# Replacing side chains in a nanobody against ribosomal protein uL24

The target is large ribosomal subunit protein uL24 from Planctomycetota.

Target sequence: MNFRINDEVIVISGASKGHQGKIIKIDRDAKKVIVEGAAKVWKHVRQSQKNPQGGRLSKEMPISASNVMIVDPSTGKPSRIGLRFLQDGSKERFAKQSGTSLGQVSPAKSSRAAK

Starting nanobody, numbered sequentially like the target: QVQLVESGGGSVQAGGSLRLSCAASGRTSSIISMAWFRQAPGKERENVAVIFIATGSPYYAESVKGRFTISRDNAKNTVYLQMNSLKPEDTAVYYCAATVFDDDSDSPFNWDEYWGQGTQVTVSS

Predicted complex (target, then binder):
């Protein structure tokens, strides 16, 4: 799963279909993401020092990463994420729609520098 | 099902400023993003700026960063392009575009694209 916190995404299937927002949490083991404002449910929480309001609170629930797509920053269209290595051996994400970089995911490695 | 009307184009001397507007009407609640493109005579249409409607996050082509600002007024379904420090090479027809989510589509990505008629910007030296 190639999503990162703060990626702009759109939900393309499921109950939150059509919702656009930023990824605020990623669960890589469950292959789920939380998108700001999506899949809200009410939760009952006990009043405590950490939750002084208690009662019913609205909370975003995780959704399957397969139900979201990144929105390509240079075109504004939904896109899949690709991975590529740069000339210095570093690895970056890119939007397959336009080829626009989404940022580096790993630094250059000596093994990729062709020794 | 989305209509886009640009306004604010015109002629200005180099170093001047213009503000373009793009008003959207129709099924505007499904708009994912709005963008400005431009096309100079004999050249390909190129992206200038994009704004994500839900978050307001902007994107700029490298050639306009620091000079152009895209913004939105969701109550009016309108986006703006503030163009400062204009150069003769900014001369082009400027087009507004919208990417619209269509959840009734059979396509796996479910989006359509709509375009305005364009507005001329001319920057004289």
């Amino acid at each position: 799963m190639n999503f990162r916190i703060n990626d702009e995404v759109i939900v393309i299937s499921g109950a939150s279909k059509g919702h656009q927002g930023k990824i605020i949490k990623i669960d890589r083991d469950a292959k789920k993401v939380i998108v700001e404002g999506a899949a809200k449910v009410w939760k009952h929480v006990r009043q405590s020092q950490k939750n002084p309001q208690g009662g019913r609170l609205s909370k975003e629930m995780p959704i399957s990463a397969s139900n979201v797509m990144i929105v390509d920053p240079s075109t504004g269209k939904p896109s899949r994420i690709g991975l590529r290595f740069l000339q210095d051996g570093s690895k970056e994400r890119f939007a397959k729609q336009s080829g626009t970089s989404l940022g580096q995911v790993s630094p250059a490695k000596s093994s990729r520098a062709a020794k | 099902q989305v209509q886009l009307v640009e306004s604010g184009g015109g002629s200005v001397q180099a170093g001047g400023s213009l503000r373009l507007s793009c008003a959207a009407s129709g099924r505007t609640s499904s708009i994912i993003s709005m963008a400005w493109f431009r096309q100079a005579p004999g050249k390909e249409r190129e992206n200038v700026a994009v704004i994500f409607i839900a978050t307001g996050s902007p994107y700029y082509a490298e050639s306009v960063k620091g000079r152009f600002t895209i913004s939105r007024d969701n109550a009016k379904n309108t986006v703006y392009l503030q163009m400062n420090s204009l150069k003769p090479e900014d001369t082009a027809v400027y087009y507004c575009a919208a990417t619209v989510f269509d959840d009734d589509s059979d396509s796996p990505f479910n989006w359509d694209e709509y375009w305005g008629q364009g507005t001329q910007v001319t920057v004289s030296s």

All structures and outcomes here reflect a computer's prediction of the interface, and none was measured in a lab.

## Contacts around the target's V71 and P78

The first trial combined I32->Y, Y59->V and D103->Q in the nanobody. In CDR1, I32 had nestled among target I10, Q20, V71 and P78; Y59 in CDR2 lay against target P73 and S74, and D103 in CDR3 against target K17. Predicted affinity decreased sharply, and the replacements were dropped. No reliable binding arrangement emerged, so the contacts could not identify a cause.

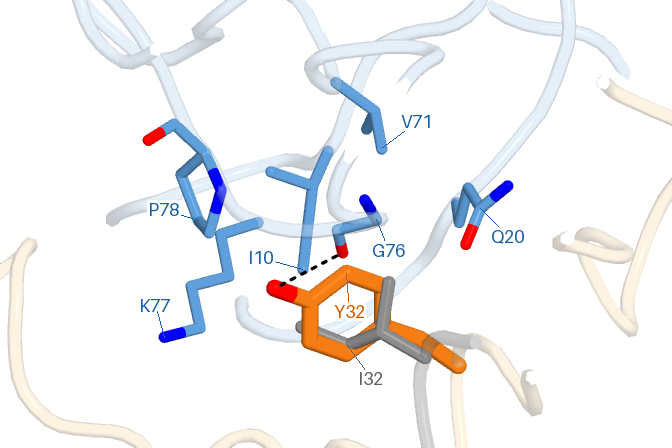
I32->Y near target I10, Q20, V71 and P78, with the old side chain gray, the new one orange and target residues blue. Each close-up shows one of several predicted models, with close polar atoms joined by dashes; the text follows the consensus of the predictions, so the two can differ.

The next trial tried I32->L and Y59->T at two of those sites, plus F109->L in CDR3, where phenylalanine touched target M69 and R80. The modelled interaction held steady, and the starting design remained the current lead. L32 kept isoleucine's partners, T59 hydrogen-bonded to the backbone of target P73, and L109 only grazed M69. Leucine, similar in size and equally nonpolar, apparently could stand in at position 32.

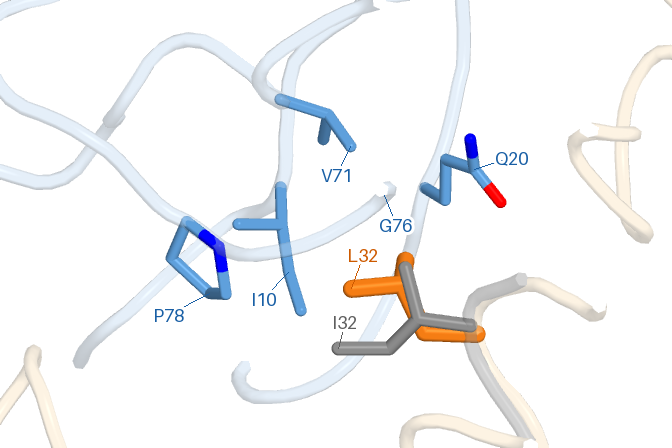
I32->L among target I10, Q20, V71 and P78.

W111->Y changed a CDR3 ring resting on target K77 and P78. The variant ranked about the same and was not kept. Tyrosine reached both residues, suggesting that a smaller aromatic ring covered this surface adequately.

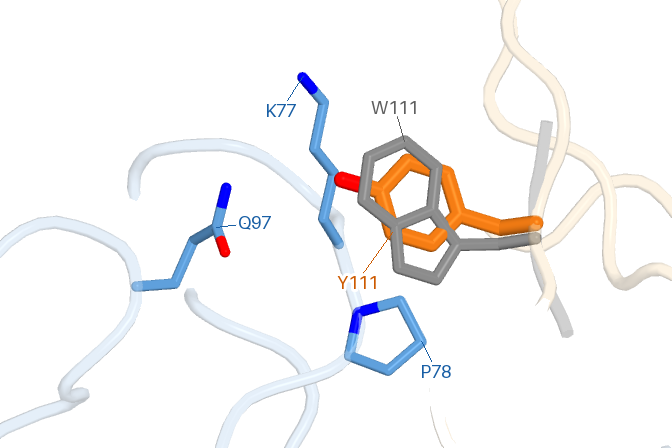
W111->Y beside target K77 and P78.

S33->G, S57->N, Y59->F and F101->K came together. S33 had hydrogen-bonded to the backbone of target G76 and S57 to target E8, while Y59 touched target P73 and S74, and F101 covered target I10, K17 and G18. The set was predicted to destabilize the complex severely and was discarded. With no dependable structure, the cause stayed open, though placing a lysine beside the target's own K17 could have contributed.

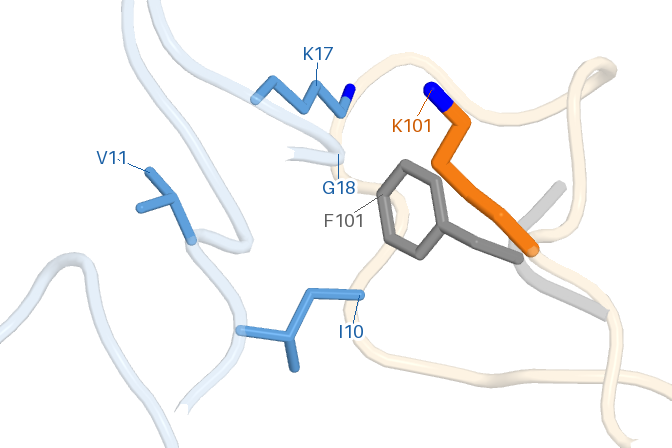
F101->K, overlaid on the earlier pose, near target I10, K17 and G18.

## CDR3 beside the target's I12 and K17

N110->W enlarged a residue that only brushed target I12. Predicted affinity was essentially unchanged, so the current lead stayed. W110 settled against target I12 and M69, but the nanobody's F109 lost M69, so one contact may simply have displaced another.

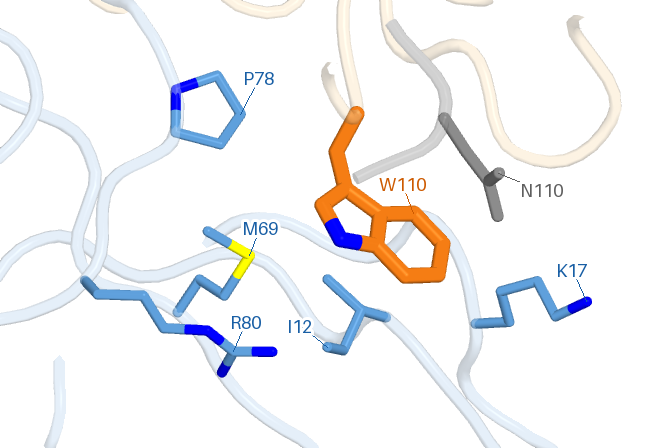
N110->W near target I12, M69 and P78.

S107->G removed a side chain with no lasting hold on the target. The modelled interaction got stronger, and this variant became the current lead. The backbone of G107 hydrogen-bonded to target K17, and F109 gained target I10, I12 and P78, although F101 lost K17. Glycine allows backbone angles that other residues disfavor, which probably let the loop settle onto this nonpolar patch.

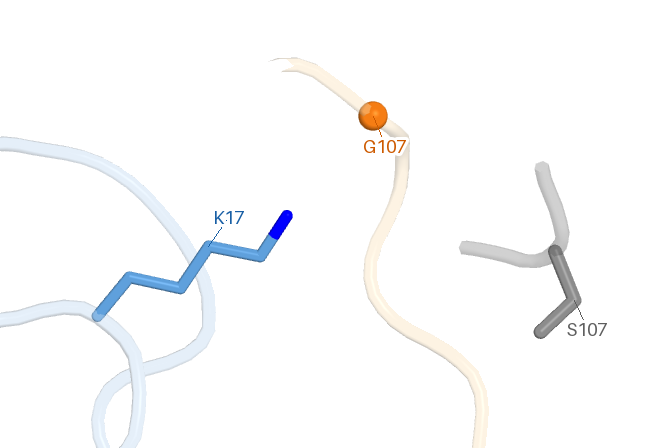
S107->G beside target K17, with the old nanobody overlaid on the new pose.

## CDR2 at the target's E8, and CDR3 alongside

F52->Q, S57->E and Y59->F reworked CDR2. F52 had spanned target E8, V71, D72 and P73, S57 hydrogen-bonded to E8, and Y59 touched P73. The ranking hardly moved, and none was retained. Q52 hydrogen-bonded to E8 and kept V71, while F59 touched target P73 and S74. E57 put a negative charge beside E8, a repulsion that the new bond may have offset.

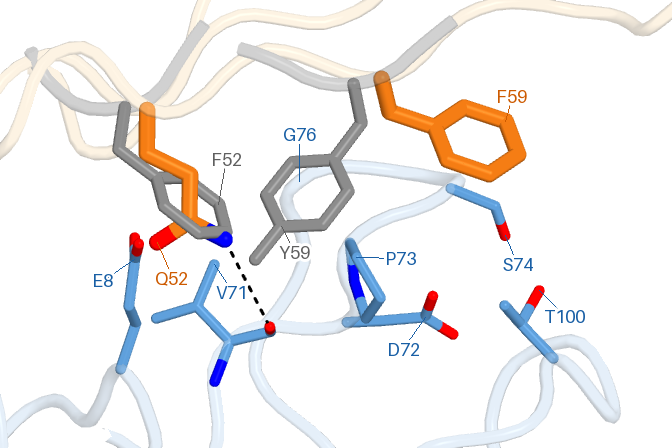
F52->Q and Y59->F near target E8, V71, P73 and S74.

Another trial joined A54->Q, S57->D and F101->S. A54 had touched target Q20, S57 bonded to target E8, and F101 lay on target I10 and G18. The combination was predicted to weaken binding and was set aside. Q54 stayed on Q20, and D57 formed a salt bridge with target K22 but sat near the like-charged E8. S101 hardly reached the ring's former partners. Since an acid at 57 had been tolerated in the previous variant, the missing ring was a plausible cause.

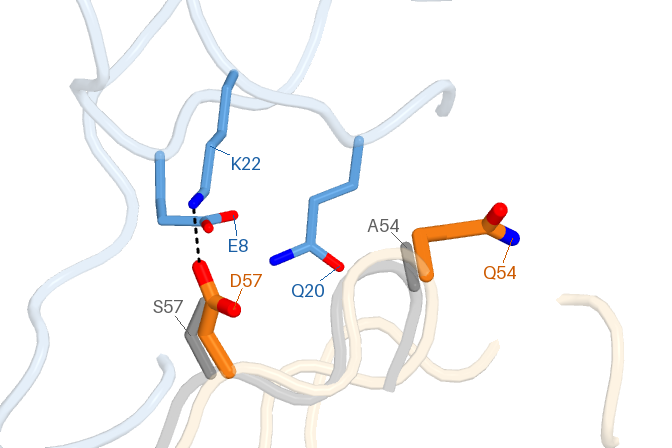
S57->D and A54->Q near target E8, Q20 and K22.

F52->I, F109->W and D112->E followed. F52 had covered target E8 and V71 through P73, F109 touched target I10, I12, M69 and P78, and D112 made no regular contact. Predicted affinity increased, and all three entered the current lead. I52 kept E8 and V71, W109 kept I12, M69 and P78, and E112 stayed clear of the target. F101 gained target I12 and K17, while G107 lost its bond to K17. Rearranged CDR3 packing may have helped, but no replacement could be credited individually.

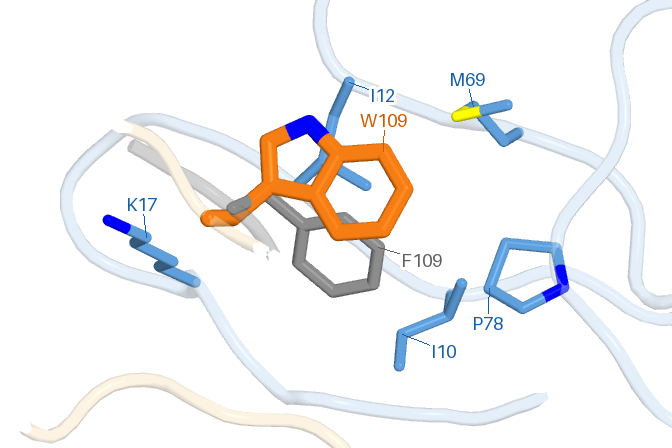
F109->W near target I10, I12, M69 and P78.

The following trial made T55->V, S57->D, T99->I and D103->N. T55 and S57 had both hydrogen-bonded to target E8, with T55 also touching target K22; T99 rested on target K77 and D103 on target K17. This variant ranked far worse and was dropped. Both bonds to E8 vanished, N103 scarcely met K17, and I99 added target G76. Removing the hydroxyls that donated hydrogen bonds to E8 was a likely cost.

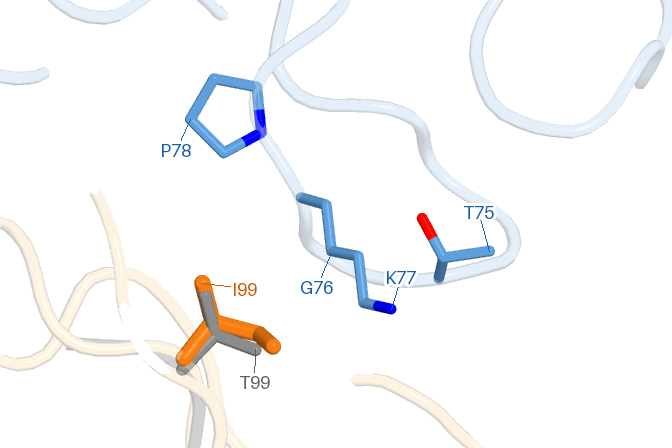
T99->I beside target G76 and K77.

## The surface from the target's I10 to K77

T99->V alone swapped a hydroxyl for a methyl group at the CDR3 position touching target K77. It was predicted to leave binding much as before and was not adopted. Valine kept that contact, though D103 slipped off target K17. The similar branched shape seemed to serve as well as threonine.

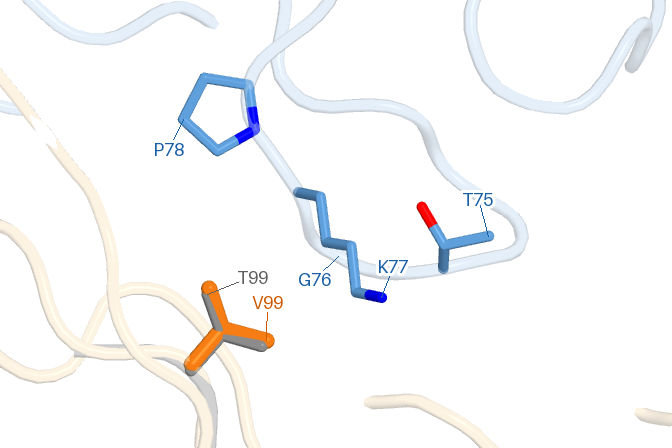
T99->V beside target G76, K77 and P78.

Next came I32->F, T99->I and W109->F. I32 had sat among target I10, Q20, V71 and P78, T99 on target K77, and W109 on target I12, M69 and P78. The modelled interaction got much weaker, leaving the current lead in place. F32 traded V71 for K77, and neighboring I31 lost its backbone hydrogen bond to Q20. I99 kept K77, while F109 exchanged M69 for target I10 and K17. Earlier leads had carried F109, so extra bulk at 32 or 99 was the likelier problem.

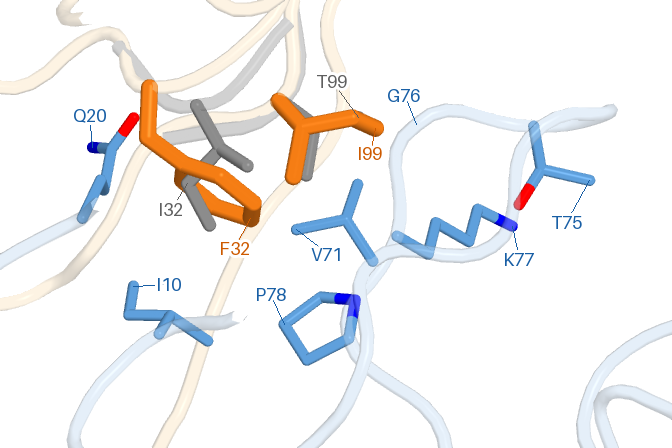
I32->F and T99->I near target I10, Q20, V71 and K77.

I31->Y, T55->H, D103->K and G107->L were tried as a group. I31's backbone had bonded to target Q20 and T55 to target E8, while D103 touched target K17 and G107 skimmed it. Predicted affinity decreased steeply, and the group was rejected. Both hydrogen bonds disappeared, K103 moved to target G18, and L107 found no stable partner. Although S105 gained a backbone bond to K17, W109 left target I12, M69 and P78. Losing glycine or reversing the charge near K17 may have reshaped CDR3.

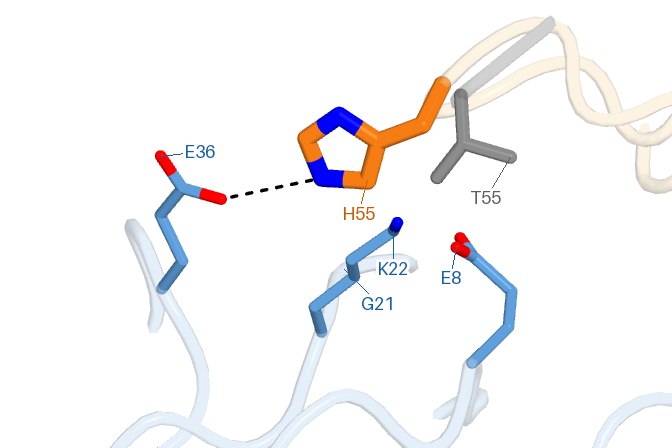
T55->H near target E8 and K22.

F101->N replaced the ring covering target I10, I12, K17 and G18. By itself it was predicted to destabilize the complex greatly, so phenylalanine stayed. N101 held only I10, and W109's new contacts with I10 and K17 did not compensate. A small polar side chain presumably could not bury this surface as the ring had.

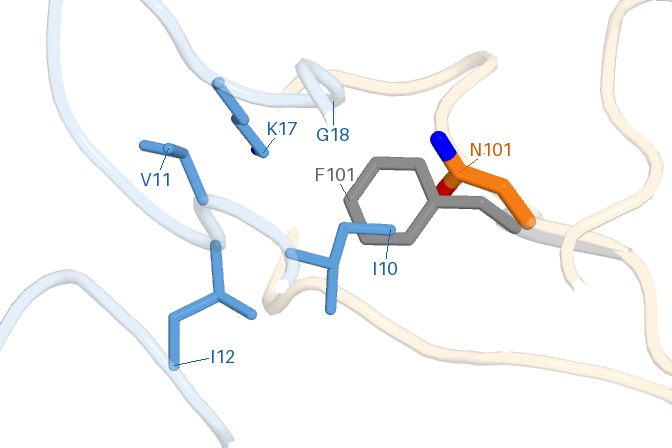
F101->N near target I10, I12, K17 and G18.

A further trial combined I32->V, A54->G, T99->E and F101->I. I32 and F101 had occupied their sites on either side of target I10, A54 grazed target Q20, and T99 touched target K77. The design ranked far worse and was abandoned. It yielded no trustworthy arrangement, so lost nonpolar bulk at 32 and 101 was only a possible explanation.

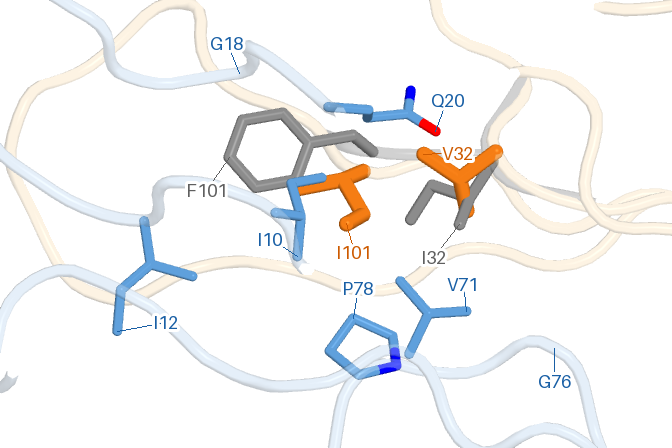
I32->V and F101->I, overlaid on the earlier pose, near target I10, G18, Q20 and V71.

## The later part of CDR3

W109->L shrank the side chain lying on target I12, M69 and P78. Predicted affinity scarcely changed, and tryptophan was retained. L109 made no persistent target contact, so the contacts did not explain the result; the ring was perhaps less important than it looked.

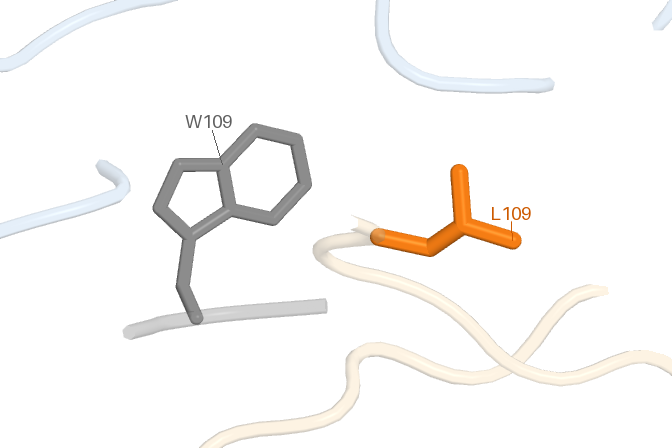
W109->L, with the old nanobody overlaid on the new pose.

T99->V, D102->I, P108->S and E113->Q all altered CDR3. T99 had touched target K77 and E113 formed a salt bridge with it, whereas D102 and P108 had no consistent partners. Together they were predicted to strengthen binding and became the current lead. V99 stayed on K77, Q113 hydrogen-bonded to it, and I102 remained out of contact. The backbones of S108 and G107 both bonded to target K17. Removing proline's rigid ring may have allowed this, although that replacement was never tested alone.

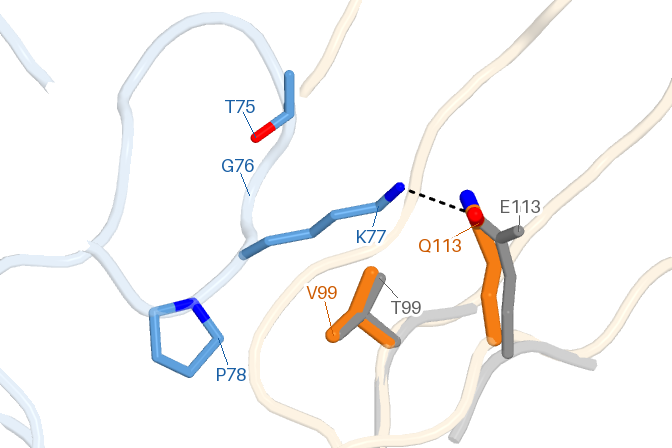
T99->V and E113->Q near target G76, K77 and P78.

S57->G, N110->S and W111->Y were also combined. S57 had bonded to target E8, N110 lacked a lasting contact, and W111 lay on target K77 and P78. The modelled interaction got weaker, and none was carried forward. Y111 kept both partners, while G57 and S110 had none. Because W111->Y alone had been neutral earlier, the lost bond to E8 was a reasonable suspect.

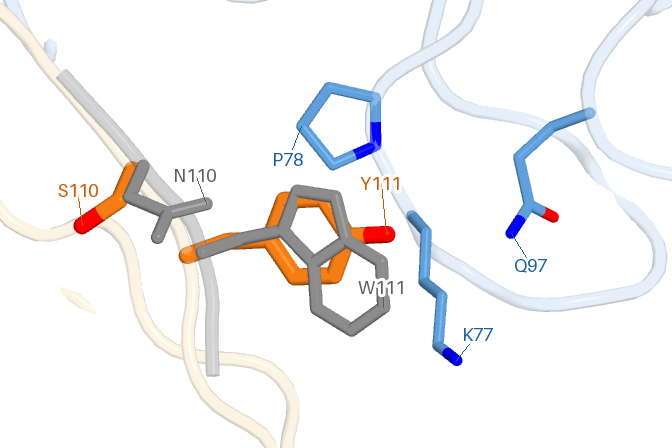
W111->Y and N110->S near target K77 and P78.

## What the predictions favor at this interface

The best design carried F52->I, T99->V, D102->I, S107->G, P108->S, F109->W, D112->E and E113->Q. It ranked far better than the start, with a confidently predicted interface.

Final nanobody sequence: QVQLVESGGGSVQAGGSLRLSCAASGRTSSIISMAWFRQAPGKERENVAVIIIATGSPYYAESVKGRFTISRDNAKNTVYLQMNSLKPEDTAVYYCAAVVFIDDSDGSWNWEQYWGQGTQVTVSS

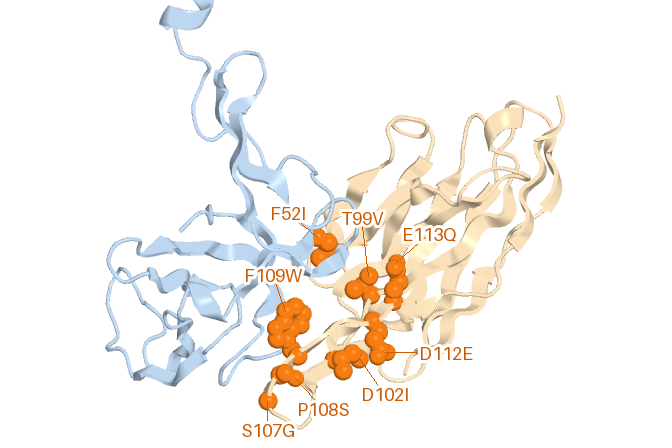
The final complex, with the target pale blue, the nanobody pale orange and the changed side chains as orange spheres.

The predictions favored a nonpolar center, with the nanobody's F101 over target I10, I12, K17 and G18, and isoleucine or leucine at 32 among target I10, Q20, V71 and P78. An aromatic ring at 111 suited target K77 and P78, as did threonine or valine at 99 beside K77. Positions 52 and 109 were more forgiving.

Around that center, they favored hydroxyls at 55 and 57 for target E8, and a flexible CDR3 with glycine at 107, presenting its backbone to target K17 alongside the acidic D103. The best design also kept hydrogen bonds from S33 and framework N47 to the backbone of target G76 and S74.

The clearest thing to avoid was a small polar residue at 101. Aromatic residues at 32, isoleucine at 99 and stripping the hydrogen bonds to target E8 also accompanied weaker predicted binding, though only in combination with other replacements.